The target is the biotin carboxyl carrier protein subunit of a bacterial acetyl-CoA carboxylase.

Target sequence: MSIEIESPMPGTVQEIFVTVGDRLDADEQIIVLEAMKMEHSIFTPAEGVVTDVLVEEDQKVEARQVLVLLESPE

Starting minibinder sequence: GEEYPPVYVEFNGIPVESEISLEDLIELVKEAEAIYVEGNNIFFAVYDPEYDYVALVRVSKEEGEEVYDRVLEVIKNQ

In silico complex, binder last:
């Protein structure tokens, strides 16, 4: 099952903790965004294997922009 | 080193765990569009002109009493 992890807010990608092939648990940190002098932690809502990382460091993102794709285990 | 507890920033009702230095948090509080204190939470709205949106920031006493008390003091002195 493919899961799209969307940004909950606009911001600039400060750090990416995952790469294609990583297996994640639910609530694992994947990305840090910067906005308003704050660092905002983005967590995966579900377990799965990373199939794509669609953003890069220093990239500006909008709310609801897809950041990472997961393949959920079955 | 020193660690500060997270604050939570809400966008469209979705809380995001966020980190900020105490100095920067105090500056955000001073720039807030609106401030509301309810129980053990301080809420303040901050406008971000770069992205043209208003964020709601929550500072929780339960998450960090020292930071909560410092922010509350700033509010009372404004």
């Amino acid at each position: 099952m493919s899961i799209e992890i969307e940004s909950p807010m606009p911001g600039t990608v400060q750090e990416i903790f995952v790469t294609v092939g990583d297996r994640l648990d639910a609530d694992e940190q994947i990305i840090v965004l910067e906005a308003m002098k704050m660092e905002h932690s983005i967590f995966t809502p579900a377990e799965g294997v990373v199939t794509d990382v669609l953003v890069e460091e220093d990239q500006k993102v909008e709310a609801r922009q897809v950041l990472v794709l997961l393949e959920s285990p079955e | 080193g020193e660690e500060y507890p997270p604050v939570y920033v809400e966008f469209n009702g979705i809380p995001v765990e966020s980190e900020i230095s105490l100095e920067d948090l105090i500056e955000l509080v001073k720039e807030a569009e609106a401030i509301y204190v309810e129980g053990n939470n301080i809420f303040f709205a901050v406008y971000d002109p770069e992205y043209d949106y208003v964020a709601l920031v929550r500072v929780s006493k339960e998450e960090g009493e020292e930071v909560y008390d410092r922010v509350l003091e700033v509010i009372k002195n404004q």

All structures and binding outcomes here are computed predictions, not measurements.

## Trial 1: E17A and A55M

Binder Glu17, in strand 2, forms a backbone hydrogen bond with target Ser41 and rests against target Phe43. Binder Ala55, in strand 5, touches target Met36. Together, E17A and A55M are predicted to weaken binding, and neither is kept.

Ala17 retains the backbone bond but loses Phe43. Met55 reaches target Met36 and Met38, while binder Tyr53 loses touch with Met36. Either the shorter residue at 17 or crowding at 55 could be responsible.

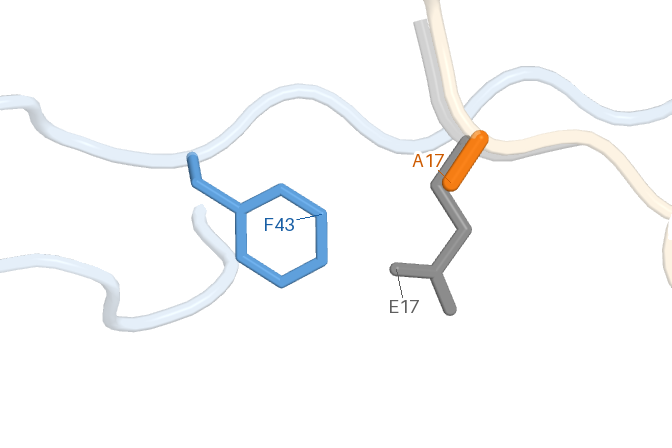
E17A beside target Phe43, with the old side chain in gray, the new one in orange and the target in blue. Each close-up shows one of several predicted models, with close polar atoms joined by dashes; a bond that most other predictions lack is treated as absent in the text.

## Trial 2: E23D

E23D shortens binder Glu23, a helix 1 residue with no lasting target contact. The variant scores below the starting design and is dropped.

Asp23 also stays clear of the target. Elsewhere, binder Phe11 loses contact with target Ala63, but the contacts offer no clear link between the swap and the result.

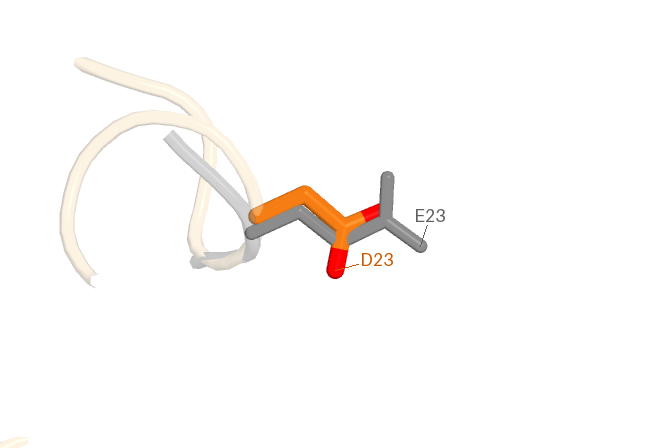
E23D, with no target residue near enough to draw.

## Trial 3: E17L

E17L puts leucine in place of binder Glu17, which pairs with the backbone of target Ser41 and leans on target Phe43. Predicted affinity falls, so the starting design remains the best design so far.

The variant cannot be placed reliably on the target, leaving its contacts unknown. Leucine might seem a natural partner for a phenylalanine ring, but hydrophobicity alone does not appear to satisfy this position.

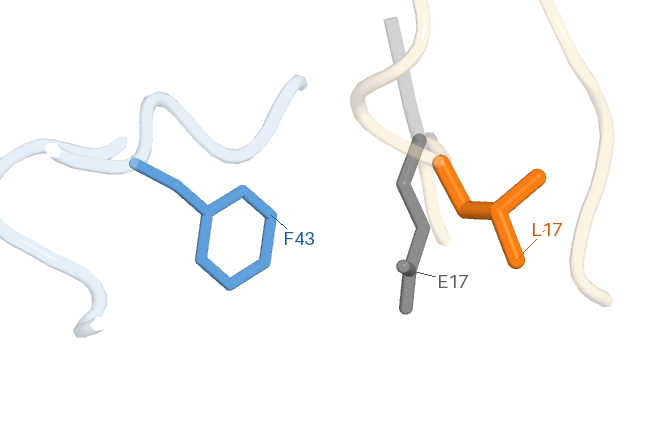
E17L near target Phe43, with the variant overlaid on the earlier design's pose.

## Trial 4: E19M and E27D

Binder Glu19, in strand 2, shares a backbone hydrogen bond with target Glu39, which brings their negative charges close. Binder Glu27, in helix 1, has no persistent partner on the target. The combination of E19M and E27D is predicted to be deleterious and is discarded.

Met19 keeps the backbone bond without the repulsion, and Asp27 gains a salt bridge to target Lys37. Both changes look helpful, so the contacts do not explain the loss, and neither swap can be singled out.

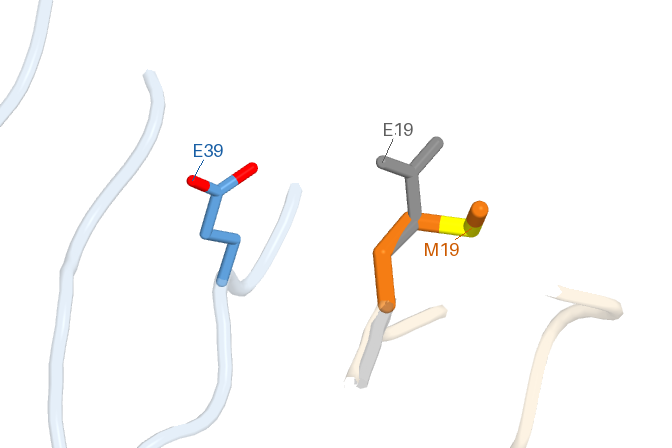
E19M next to target Glu39.

## Trial 5: P49E

P49E replaces binder Pro49, a loop residue that makes no regular contact with the target. The swap is predicted to be neutral and is not carried forward.

Glu49 finds no partner either. Elsewhere, binder Phe11 trades target Pro10 and Ala63 for Met36 and His40, binder Val9 loses target His40, and binder Glu31 gains a salt bridge to target Lys37. These gains and losses may roughly cancel.

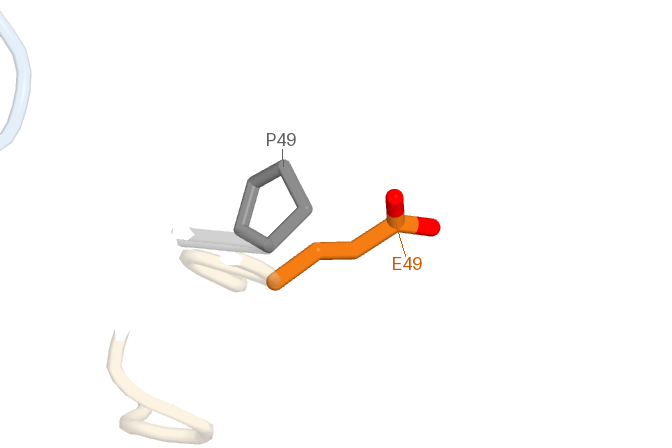
P49E, with no target residue within drawing range.

## Trial 6: E19R

E19R reverses the charge of binder Glu19, whose backbone pairs with the likewise acidic target Glu39. Predicted affinity rises, and this variant becomes the best design so far.

Arg19 preserves the backbone hydrogen bond, and the clash of like charges disappears. No salt bridge is seen, so the likely benefit is a better general charge match. Methionine also removed the acid in trial 4, with no gain, which suggests that the positive charge matters or that E27D masked a benefit.

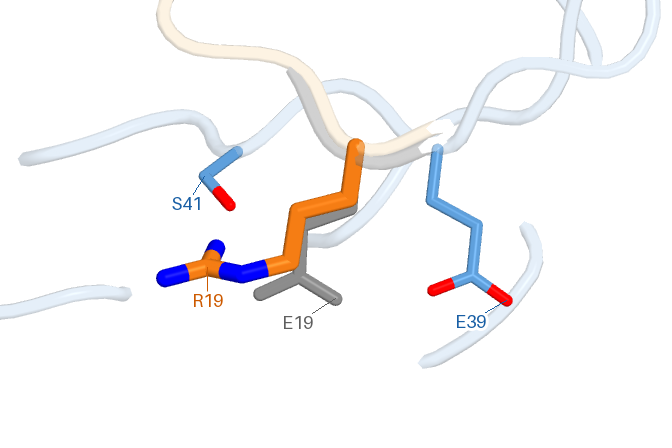
E19R with target Glu39 and Ser41.

## Trial 7: S18D

Binder Ser18, in strand 2, sits against target Met38 and His40 and hydrogen-bonds to the histidine. With S18D, the design scores far below the best design so far, and serine stays.

The prediction gives no dependable binding arrangement. Position 18 lies between the binder residues that pair with the target's backbone, so a larger, charged group may pry the strands apart.

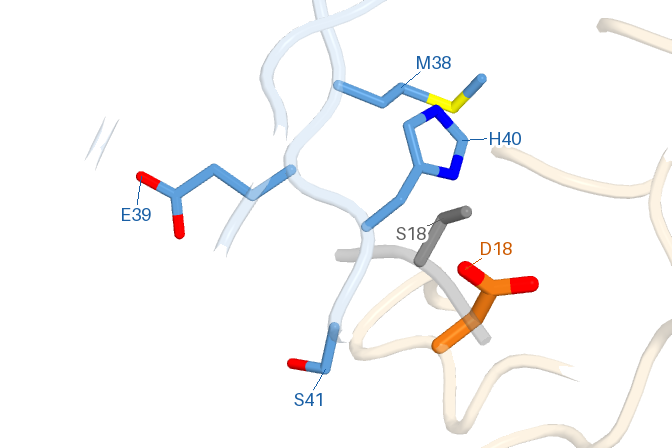
S18D among target Met38, Glu39, His40 and Ser41.

## Trial 8: S18N

S18N puts a neutral amide where binder Ser18 meets target Met38 and His40. It is predicted to weaken binding greatly and is not kept.

Again the binder's placement is uncertain. Asparagine is uncharged and can form hydrogen bonds, so charge alone is unlikely to explain the aspartate result. Limited room would account for both.

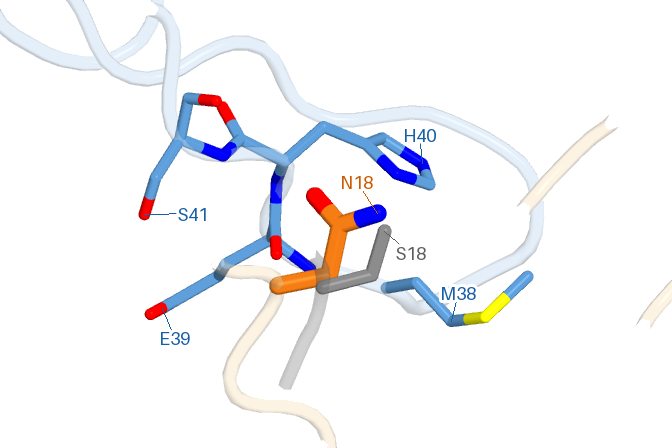
S18N superimposed on the earlier design's pose, with target Met38, Glu39, His40 and Ser41.

## Trial 9: S18R and Y53N

S18R lengthens binder Ser18 beside target Met38 and His40. Y53N shrinks binder Tyr53, which lies in strand 5 against target Pro10 and Met36. Predicted affinity falls steeply, and both swaps are dropped.

No trustworthy complex emerges. Arginine would plausibly overfill position 18, although this trial cannot separate that effect from the loss of the tyrosine ring.

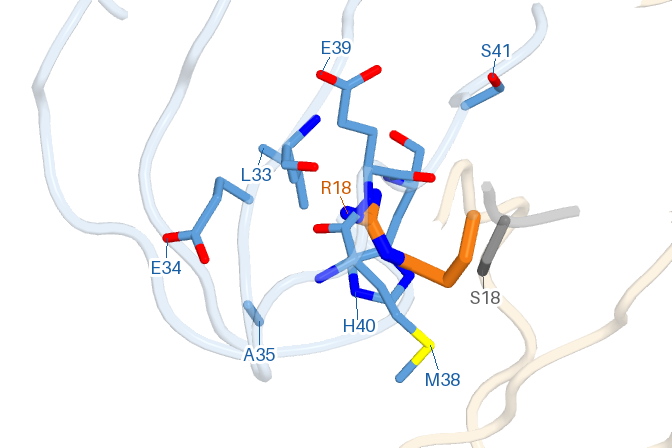
S18R overlaid on the earlier design's pose, with nearby target residues including Leu33, Met38 and His40.

## Trial 10: Y53R

Y53R alone replaces binder Tyr53 and its ring, which touches target Pro10 and Met36. The variant scores about level with the best design so far, which keeps its tyrosine.

Arg53 makes no sustained target contact, and binder Tyr51 loses its hydrogen bond to target Thr12. These interactions therefore seem dispensable. That points toward S18R as the main problem in trial 9, though asparagine at 53 is untested alone.

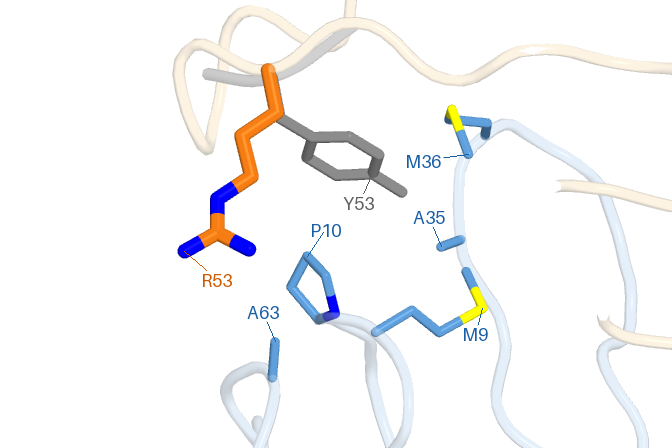
Y53R with target Met9, Pro10, Ala35, Met36 and Ala63.

## Trial 11: I14F and E17Q

Both swaps fall in binder strand 2. Ile14 only grazes target Pro8, and in the best design so far Glu17 holds target Ser41 through the backbone. I14F with E17Q is predicted to be deleterious, and the pair is set aside.

Phe14 gains no stable contact despite its size, while Gln17 keeps the backbone bond. These small differences neither explain the decline nor show which swap causes it.

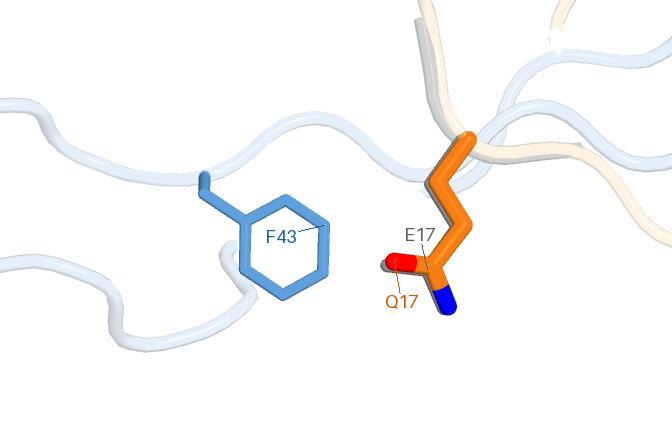
E17Q beside target Phe43.

## Trial 12: S18Q

S18Q replaces binder Ser18, the neighbor of target Met38 and hydrogen-bond partner of target His40, with a long amide. The result scores far below the best design so far and is discarded.

The variant has no reliable docked position. Acidic, neutral and basic replacements have now all fared badly, the last alongside another swap. All are larger than serine, so tight space is the simplest inference, perhaps compounded by loss of the hydroxyl's bond to His40.

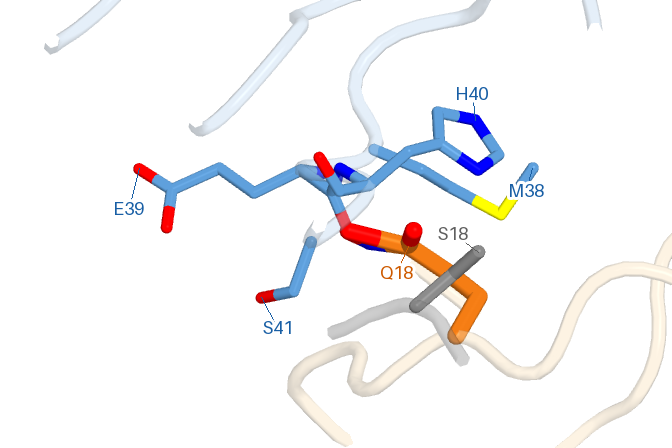
S18Q with target Met38, Glu39, His40 and Ser41.

## Trial 13: A55E

A55E introduces an acid where the methyl group of binder Ala55 meets target Met36. The swap is predicted to weaken binding, so alanine is retained.

Glu55 still touches Met36, but binder Tyr53 no longer does, as also happened in trial 1. Trial 10 suggests that this contact alone matters little. More likely, a longer side chain crowds the site, and a carboxylate is poorly suited to a nonpolar methionine.

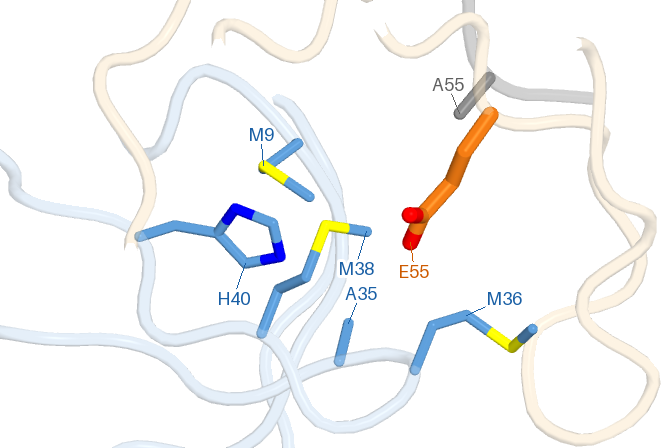
A55E among target Met9, Ala35, Met36, Met38 and His40.

## Trial 14: E50R

Binder Glu50, in a loop, forms a salt bridge with target Lys60, and E50R reverses its charge. Predicted affinity falls, leaving the best design so far unchanged.

Arg50 forms a salt bridge with target Glu34 instead, along with a backbone hydrogen bond to Lys60. These apparently do not make up for the original pairing, possibly because a positive charge now sits near the lysine.

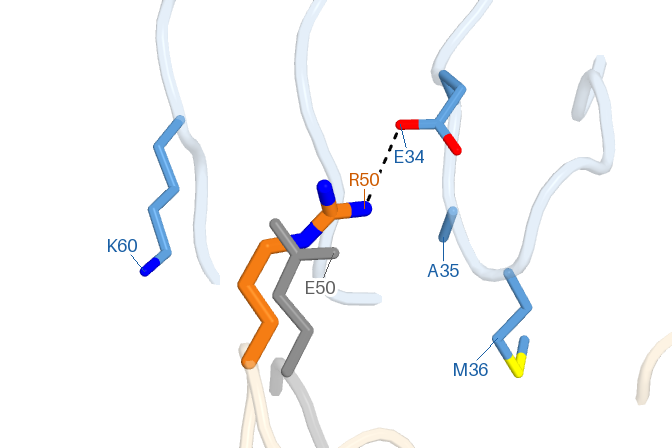
E50R with target Glu34, Ala35, Met36 and Lys60.

## Trial 15: L28H

L28H places a polar ring in helix 1, where binder Leu28 lies against target Met38. The swap is predicted to be beneficial and joins E19R in the best design so far.

His28 rests on target Met36 rather than Met38 and hydrogen-bonds to the Met36 backbone. The gain probably comes from satisfying a polar backbone group, which leucine's side chain cannot do.

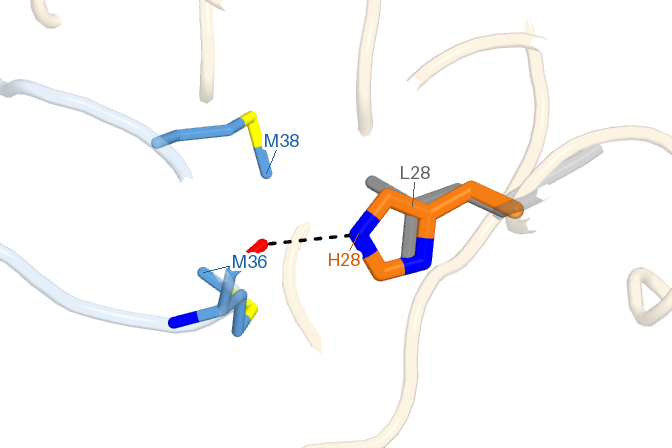
L28H near target Met36 and Met38.

## Trial 16: P6K and F11V

Both positions lie in binder strand 1. Pro6 has no consistent target contact, whereas Phe11 touches target Met9, Pro10 and Ala63. P6K and F11V together are predicted to strengthen binding greatly, and both are kept.

Lys6 remains off the interface, and Val11 only brushes target Pro8 and Met9. Binder His28 stops resting on target Met36 but keeps its hydrogen bond. These sparser contacts do not explain the gain. Valine favors strands and proline tends to disrupt them, so the sheet may be better formed, or lysine may complement the acidic target from a distance. Neither swap can be credited alone.

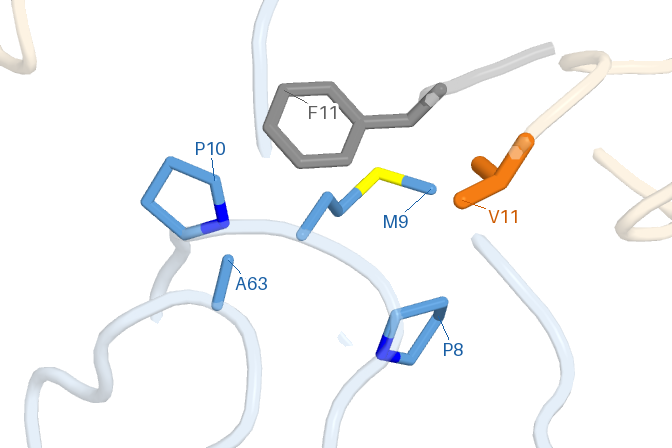
F11V with target Pro8, Met9, Pro10 and Ala63.

## The overall best design

The best design carries P6K, F11V, E19R and L28H. It scores far above the starting design, and its interface is predicted with confidence.

Final sequence: GEEYPKVYVEVNGIPVESRISLEDLIEHVKEAEAIYVEGNNIFFAVYDPEYDYVALVRVSKEEGEEVYDRVLEVIKNQ

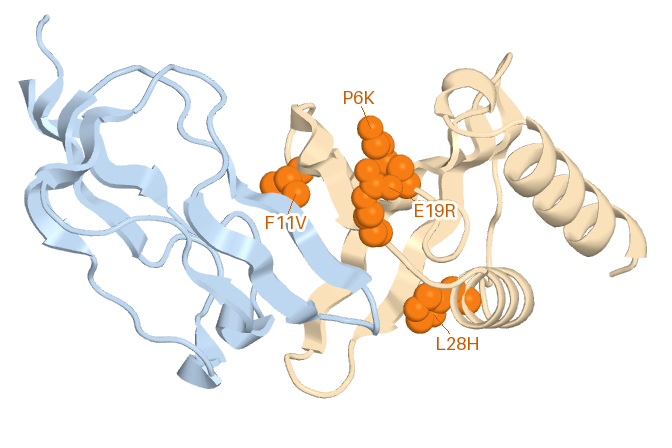
The whole final complex, with the target in pale blue, the binder in pale orange and side chains that differ from the start as orange spheres.

## What this target wants

The predictions favor a binder strand that pairs with target Glu39 through Ser41. Along it, they prefer glutamate at 17 beside target Phe43, a small serine at 18 bonded to target His40, and arginine over glutamate at 19, opposite target Glu39.

Around that strand, mostly nonpolar binder residues cover the target's methionines and prolines. Binder Val9 and Ile20 meet Met38, binder Val46 and Ala55 meet Met36, and binder Val16, Tyr51 and Tyr53 cover the stretch from Pro8 to Gly11. Of these, only 53 and 55 are varied: the former tolerates arginine, while the latter appears best kept small.

The favored polar contacts join binder His28 to the backbone of target Met36, and binder Glu50 to target Lys60. The final model also pairs binder Glu27 with target Lys37. In binder strand 1, Lys6 and Val11 are favored as a pair, despite little direct contact.

Above all, the predictions argue against enlarging binder Ser18. They also disfavor leucine at 17, aspartate at 23, arginine at 50 and glutamate at 55.